Interviewer: The target is a bacterial nuclear transport factor 2 family protein.

Target sequence: MADDWVIVSWTGVSDKKQFLSFIESGDLTHSAMDMIAGTERVRIYGDTAILTGRVTNTAHYKGEEFPADEWTSDIFLKINGEWKCVLSHITPADKTKAN

Starting nanobody, numbered sequentially along the chain: QVQLQESGGGLVQAGGSLRLSCAVSGSLSSFANMDWYRQAPGKQRELVASLLLFYYAIYADSVKGRFTITRDNAKNTVYLQMNSLKPEDTAVYYCHALADVDDDDDEPYDYWGQGTQVTVSS

The two are predicted to dock like this:
Amino acid sequence: MADDWVIVSWTGVSDKKQFLSFIESGDLTHSAMDMIAGTERVRIYGDTAILTGRVTNTAHYKGEEFPADEWTSDIFLKINGEWKCVLSHITPADKTKAN
Amino acid sequence: QVQLQESGGGLVQAGGSLRLSCAVSGSLSSFANMDWYRQAPGKQRELVASLLLFYYAIYADSVKGRFTITRDNAKNTVYLQMNSLKPEDTAVYYCHALADVDDDDDEPYDYWGQGTQVTVSS
Repeated sequence: MADDWVIVSWTGVSDKKQFLSFIESGDLTHSAMDMIAGTERVRIYGDTAILTGRVTNTAHYKGEEFPADEWTSDIFLKINGEWKCVLSHITPADKTKAN
Repeated sequence: QVQLQESGGGLVQAGGSLRLSCAVSGSLSSFANMDWYRQAPGKQRELVASLLLFYYAIYADSVKGRFTITRDNAKNTVYLQMNSLKPEDTAVYYCHALADVDDDDDEPYDYWGQGTQVTVSS
């Protein structure tokens, strides 16, 4: 993710420093982030890409697991020949509409 | 033109491991994603793993937790590490690349390798 990356959720906007400092405190870890196959959608507009999909992960906090299931919208810019994520927006998935 | 060359296939016992490689004749930065597909005899080709925008990994349910897709930009190579192999993993494995849609080139942006056979004996 880019240096100016931010993540937007119902709790507000968190920047890269806030997100990384939360991890560096040692109180929270994440499993690898996987996108659910078949939910991915990519649109490329020059050096900009918009990706949407459903992402699951398991956060670990003080040895406990906290699963997450969220729809994401990510915006990527092609910077120096590489795609870098600059914005993520997440919303909790409605498990009653999972079909 | 861009060429994709798979290697690393072969015969392995159930429970064993293989690592497939897909070498690209250009830069990985020329692609939106790189993927592994497989096709068993008499079956449709299916997605196994994807590096979407080289950011997210996507796995078929049947391989999740056993297979890992990775990249090495310096070698312009994508890998598929296959662990805990099962007889049902027997297939020809294909490397696939999708180029950027808005490149200045009007050519088709969908590239396939020749395939490498993986055979898992029980």

Everything described here, structures and outcomes alike, comes from prediction rather than measurement and may differ from real binding.

The first variant is Y56L+I58L+D100F. In the binder's CDR2, Y56 lies against target M35, L51 and V55 and hydrogen-bonds to D74, while I58 rests on target M35, A37 and E40. D100, in CDR3, forms a salt bridge with target K78 and a hydrogen bond to W83. What happens?

Designer: It is predicted to bind far more weakly, with no reliable pose. Leucine and phenylalanine cannot make those polar bonds, which may explain it. The starting design remains the template, the best so far on which edits are made.

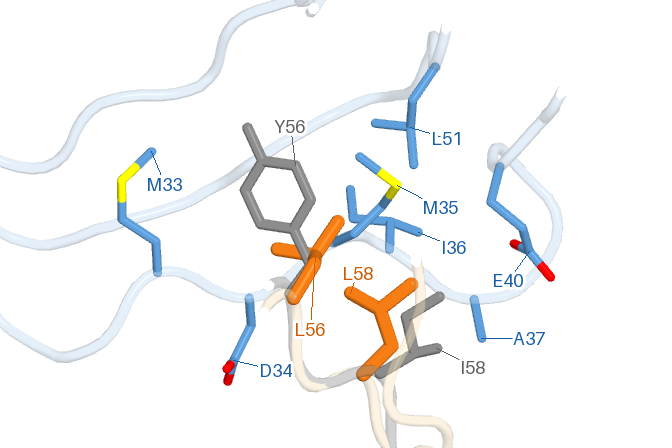
Y56L and I58L overlaid on the template's pose near target M35, E40 and L51, with old side chains gray, new ones orange and target residues blue. Only one of the repeated predictions is pictured each time, with dashes for its possible hydrogen bonds; the discussion ignores those that don't recur across predictions.

Interviewer: What about F31L+Y55N? Binder F31, in CDR1, only grazes target W83, and Y55, in CDR2, sits against target F76 and C85.

Designer: The pair is computed to be strongly unfavorable, and the binder's placement becomes uncertain. Small, polar asparagine probably leaves that nonpolar patch uncovered, though F31L could contribute.

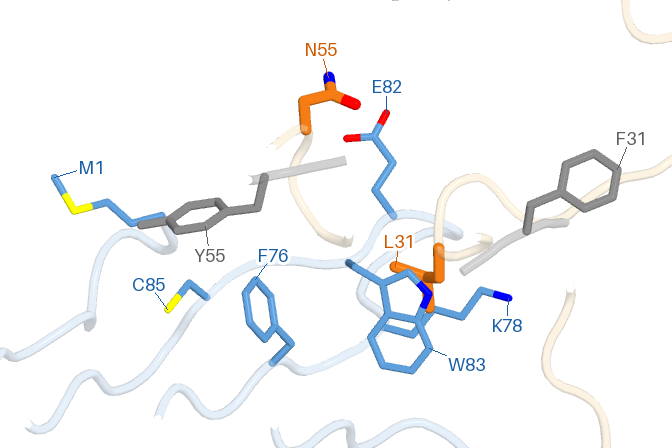
Y55N and F31L overlaid on the template's pose near target F76, W83 and C85.

Interviewer: Next is L53M+I58N+V101D. Binder L53, in CDR2, nestles among target V42, A49, L51, F76 and W83. I58 covers target M35, A37 and E40, and V101, in CDR3, brushes target I44.

Designer: That is predicted to be deleterious, and no dependable pose emerges. Methionine stays hydrophobic, but the other edits bring polar groups toward nonpolar surface, a plausible cost.

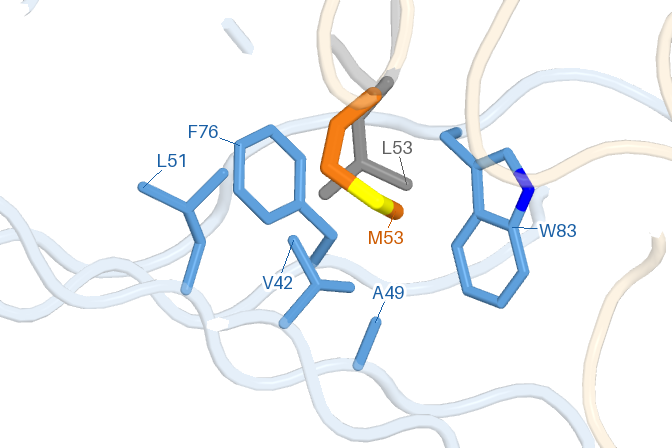
L53M among target V42, A49, L51, F76 and W83.

Interviewer: And Y55W+I58N, changing the binder residues that cover target F76 and C85, and M35, A37 and E40?

Designer: It is predicted to bind more weakly, again without a trustworthy arrangement. I58N is common to this variant and the previous one, which makes it a suspect, but tryptophan's bulk could also be responsible.

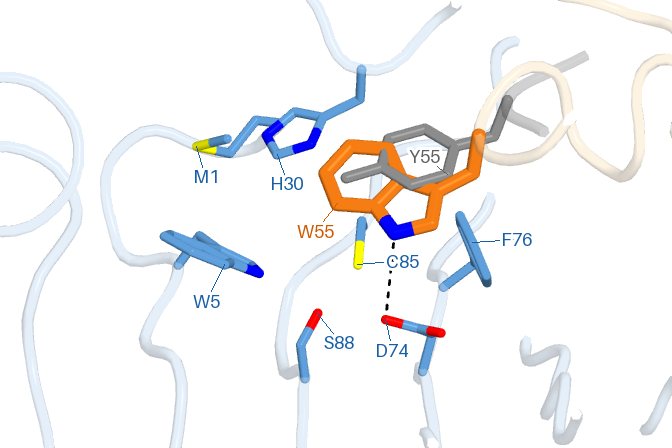
Y55W near target D74, F76 and C85.

Interviewer: How does S29E+L53D fare? The backbone of binder S29, in CDR1, hydrogen-bonds to target K78, and the residue touches G81. L53 occupies the hydrophobic cluster around target F76.

Designer: It is computed to be highly unfavorable, and the complex is left unresolved. Burying a carboxylate among hydrophobic side chains strips away its water without supplying a partner, so L53D is the likelier cause.

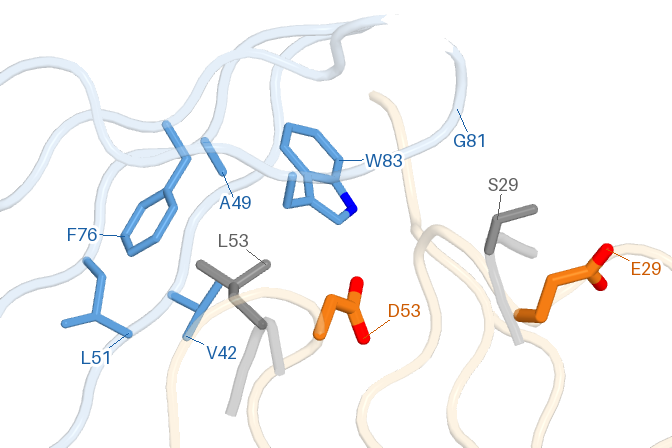
L53D and S29E overlaid on the template's pose near target L51, F76, G81 and W83.

Interviewer: Now S30T+Y55R+Y59R. Binder S30 has no lasting contact, Y55 lies on target F76 and C85, and Y59, in CDR2, skims target D34 and A37.

Designer: This is predicted to bind more tightly and becomes the template. R55 still covers target F76 and C85, and adds a salt bridge to D74 plus packing and a backbone hydrogen bond with M33. R59 forms a salt bridge with target D34, while T30 only grazes K78, G81 and W83. Binder S29 also gains contacts with target G81 and E82, and Y56 with M33. Arginine's long stem and charged tip seem suited to nonpolar surface bordered by acids, though no edit can be credited alone.

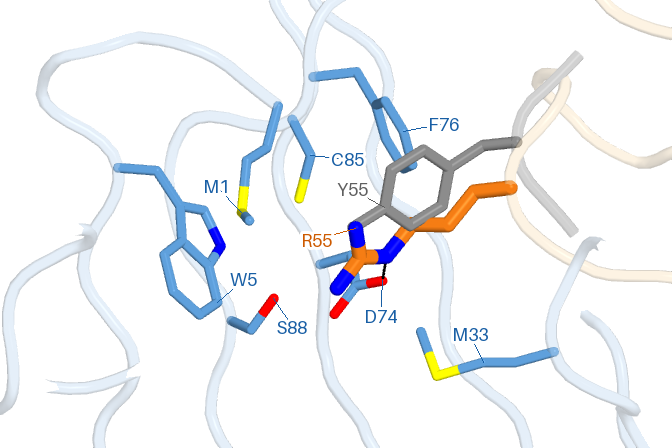
Y55R near target M33, D74, F76 and C85.

Interviewer: Then R55G+Y56L+R59E. The binder's arginines pair with target D74 and D34, and Y56 spans target M33, M35, L51 and V55 while bonding to D74.

Designer: The prediction is much weaker binding, with no credible pose. Both salt bridges and the tyrosine hydroxyl are removed, and glutamate would probably repel target D34.

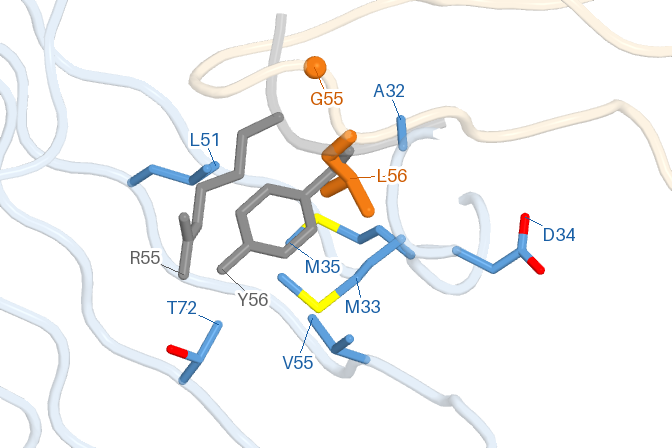
Y56L and R55G overlaid on the template's pose near target M33, M35, L51 and V55.

Interviewer: What of S29M+L53I+Y56F? Binder S29 hydrogen-bonds to the backbone of target G81 and touches E82, L53 contacts target A49, L51, F76 and W83, and Y56 bonds to target D74.

Designer: It is predicted to be severely deleterious, and the binder finds no settled position. Isoleucine branches closer to the backbone than leucine and may fit poorly, while phenylalanine lacks the hydroxyl for D74. Their effects cannot be separated from that of S29M.

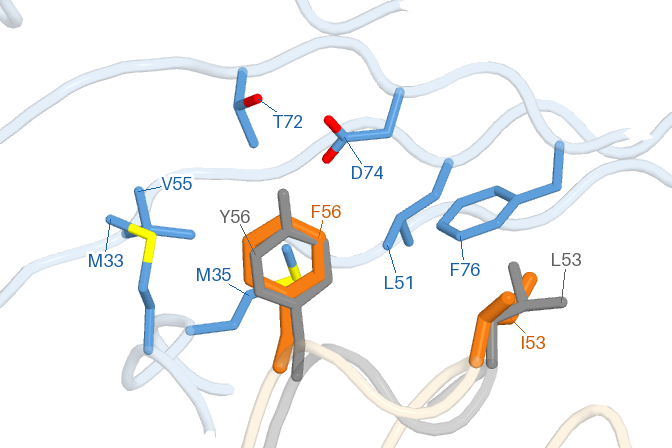
Y56F and L53I near target M35, L51, D74 and F76.

Interviewer: D105S changes a binder CDR3 residue with no stable target contact. What does it do?

Designer: It is predicted to be neutral. Serine makes no lasting contact either, so this charge appears dispensable. The template stays as it is.

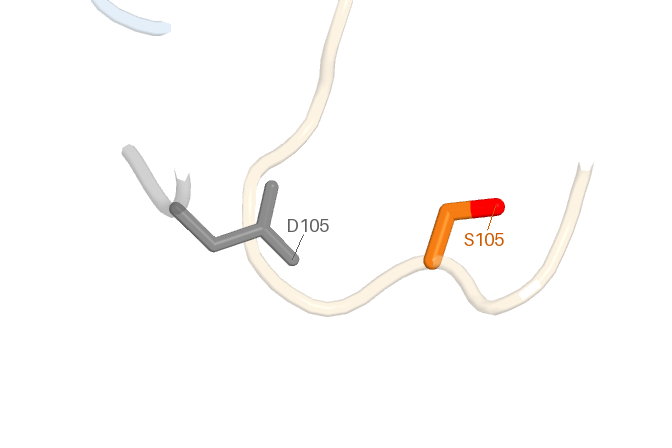
D105S with the template overlaid on the variant's pose and no target residue close enough to draw.

Interviewer: Consider R55K+I58K. Binder R55 engages target M33, D74, F76 and C85, and I58 lies across target M35, A37 and E40.

Designer: The combination is computed to be unfavorable. K55 keeps target D74 and F76 and hydrogen-bonds to S88, but loses M33 and C85. K58 gains a salt bridge to target E40 but lets go of M35. The added polar bonds apparently do not repay the lost contact with the methionines and their surroundings.

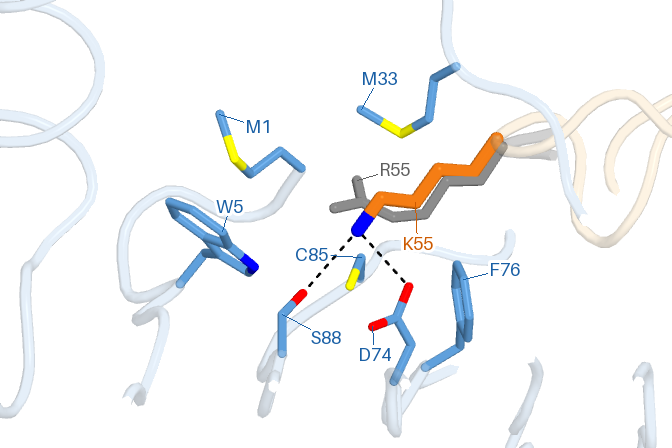
R55K near target M33, D74, F76 and S88.

Interviewer: And A32I? Binder A32, in CDR1, only just reaches target I44 and W83.

Designer: It is predicted to be beneficial and is carried into the template. I32 packs against target I44, probably filling space that alanine is too short to occupy. Elsewhere, binder L53 trades target A49 for V42, R55 gains a hydrogen bond to target S88, and S29 loses its bond to target G81. As a lone edit, A32I can take the credit.

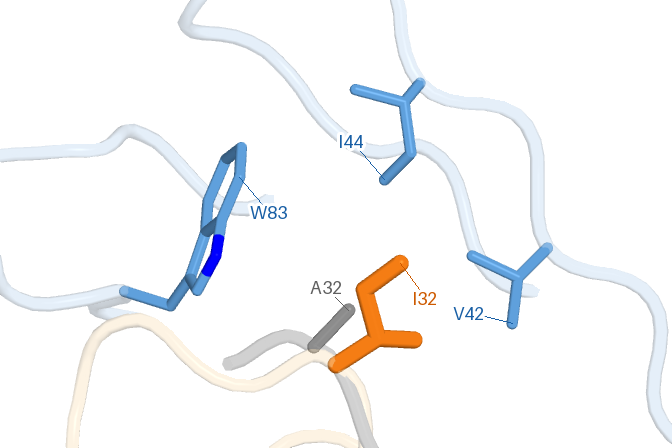
A32I near target V42, I44 and W83.

Interviewer: Next comes N33T+E107K+P108E. Binder N33 is in CDR1, the others are in CDR3, and none has a persistent target contact.

Designer: Predicted binding is essentially unchanged, so the edits are not kept. The new residues also stay clear of the target, which may be why even a charge reversal is tolerated.

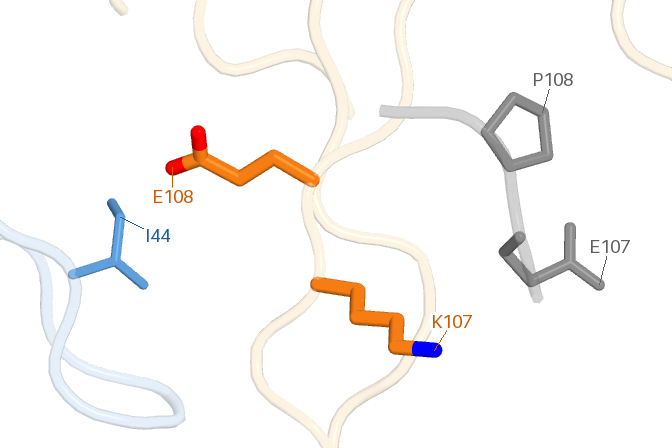
P108E and E107K near target I44, with the template overlaid on the variant's pose.

Interviewer: How about S29K+Y56F+I58T? Binder S29 now merely brushes target G81, Y56 bonds to target D74 amid its hydrophobic contacts, and I58 meets target M35, A37 and E40.

Designer: It is predicted to bind more weakly. F56 keeps the packing and adds target T72, but the hydrogen bond to D74 is gone. T58 retains target M35 and A37 but not E40, and K29 has no stable partner. Binder L52 also loses target V42, while L53 regains A49. The missing hydroxyl and the shorter side chain at 58 are both plausible costs.

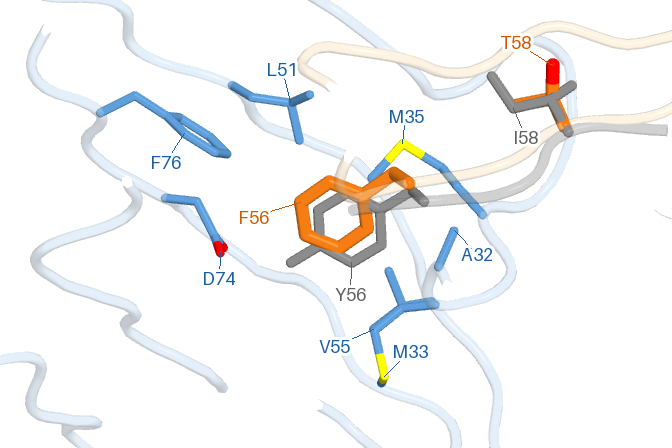
Y56F and I58T near target M33, M35, L51 and D74.

Interviewer: What does E107K+P108E do by itself, at those two binder positions without steady contacts?

Designer: It is computed to be neutral and is set aside. E108 just grazes target I44 and K107 finds no partner, so this stretch of CDR3 seems to contribute little.

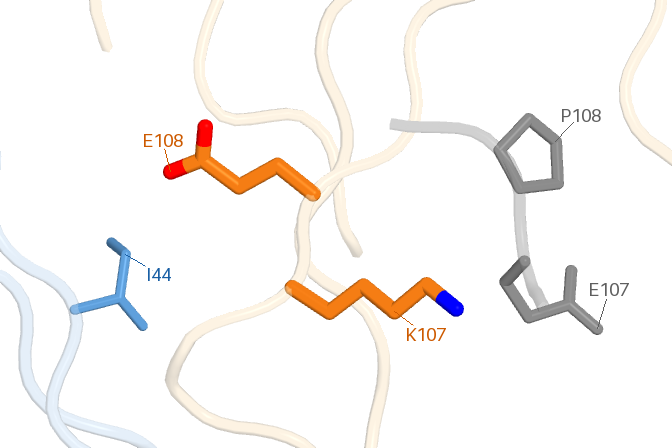
P108E and E107K beside target I44, with the template superimposed on the variant's pose.

Interviewer: Take L53Q+A57H. Binder L53 sits among target V42, L51, F76 and W83, and A57, in CDR2, makes backbone hydrogen bonds with the backbone of target M33 and M35.

Designer: It is predicted to bind far more weakly. H57 preserves the backbone bonds, but Q53 keeps only target F76. Binder L52 loses target E40, and V101 picks up I44. A polar amide probably suits the hydrophobic cluster poorly, although a cost from histidine is not excluded.

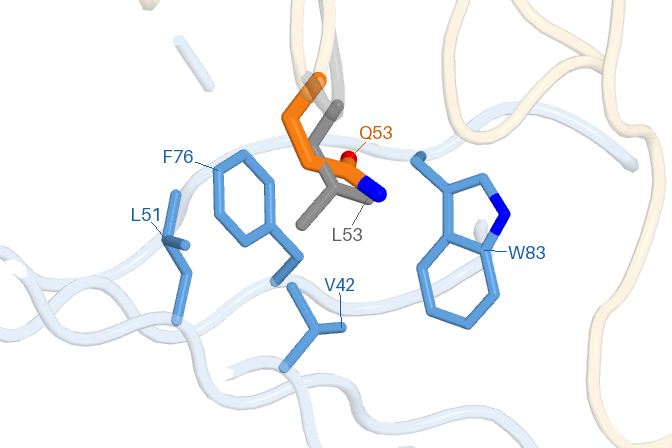
L53Q near target V42, L51, F76 and W83.

Interviewer: And N33T+F54N? Neither binder N33 nor F54, in CDR2, holds a contact with the target.

Designer: This is computed to be favorable, and both edits join the template. Neither new residue engages the target. Binder S27 gains a hydrogen bond to target E82, while L52 loses E40 and L53 loses V42, so the contacts do not readily explain the gain. N33T appeared in a neutral variant earlier, which points toward F54N, perhaps acting through loop shape, but that edit is not tested alone.

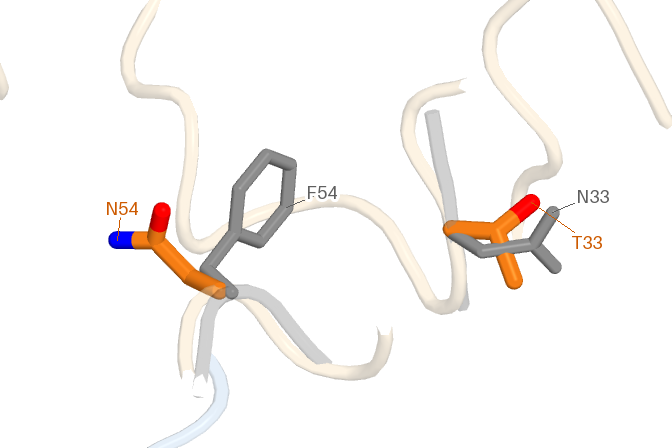
F54N and N33T, with no target residue near enough to draw.

Interviewer: Now S27H+R55W+R59Y. Binder S27, in CDR1, bonds to target E82, R55 engages target M33, D74, F76 and C85, and R59 pairs with target D34.

Designer: It is predicted to be deleterious. W55 covers target M1, F76 and C85 and hydrogen-bonds to D74, but loses M33. Y59 simply rests on target D34, and H27 hardly reaches E82. Binder Y56 gains a hydrogen bond to target T72, while D100 loses its packing against W83. Giving up both salt bridges is a likely reason: aromatic rings offer the aspartates no opposite charge.

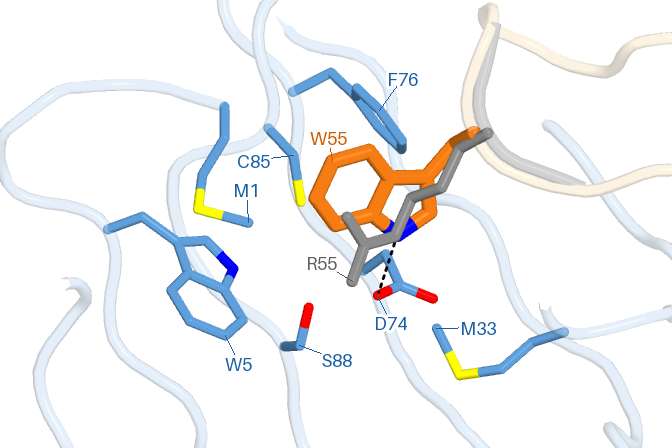
R55W near target M1, D74, F76 and C85.

Interviewer: What about S27T alone, at the binder serine that hydrogen-bonds to target E82?

Designer: It is predicted to be neutral, so serine stays. T27 leans against target E82 and binder S29 takes over the hydrogen bond, while binder D100 loses its salt bridge to target K78. These contacts seem able to rearrange at little net cost.

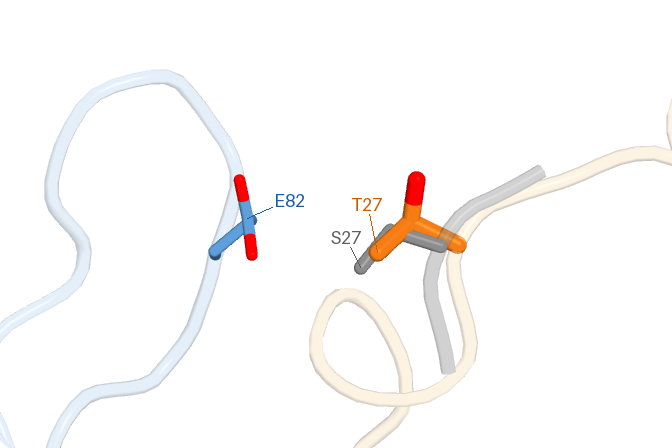
S27T beside target E82.

Interviewer: Which design is best overall, and what does this target want from a binder?

Designer: The best carries S30T+A32I+N33T+F54N+Y55R+Y59R. It is predicted to bind far more tightly than the start, with a confidently modelled interface.

Final sequence: QVQLQESGGGLVQAGGSLRLSCAVSGSLSTFITMDWYRQAPGKQRELVASLLLNRYAIRADSVKGRFTITRDNAKNTVYLQMNSLKPEDTAVYYCHALADVDDDDDEPYDYWGQGTQVTVSS

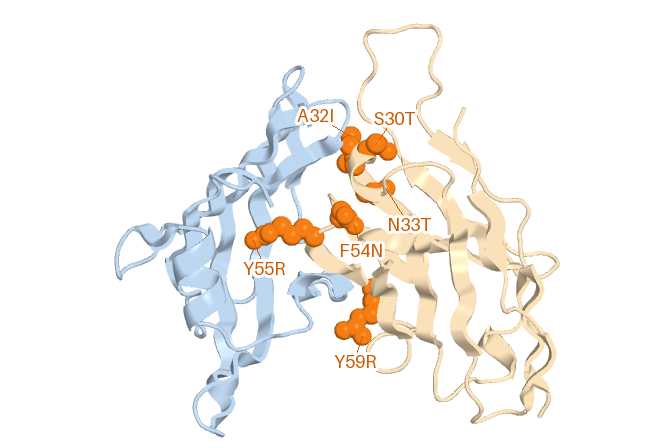
The final complex, with the target pale blue, the binder pale orange and side chains that differ from the start as orange spheres.

Designer: The predictions favor an interface carried by CDR2, with the backbone of binder residues 55 and 57 bonded to target M33 and M35. They favor leucines at binder 52 and 53 against the cluster of target V42, L51, F76 and W83, and isoleucine at 58 over target M35. Binder 56 appears to need tyrosine, with a ring for packing and a hydroxyl for target D74. Arginines at 55 and 59 match target D74 and D34. Beyond CDR2, the clearest gain comes from a larger hydrophobic side chain at binder 32 against target I44, while the tested CDR3 positions 105, 107 and 108 tolerate change.

Although the evidence comes mostly from combined edits, the predictions argue against polar or charged residues at binder 53 and 58, removing the hydroxyl at 56, replacing either arginine, and trading hydrophobic packing for an extra salt bridge.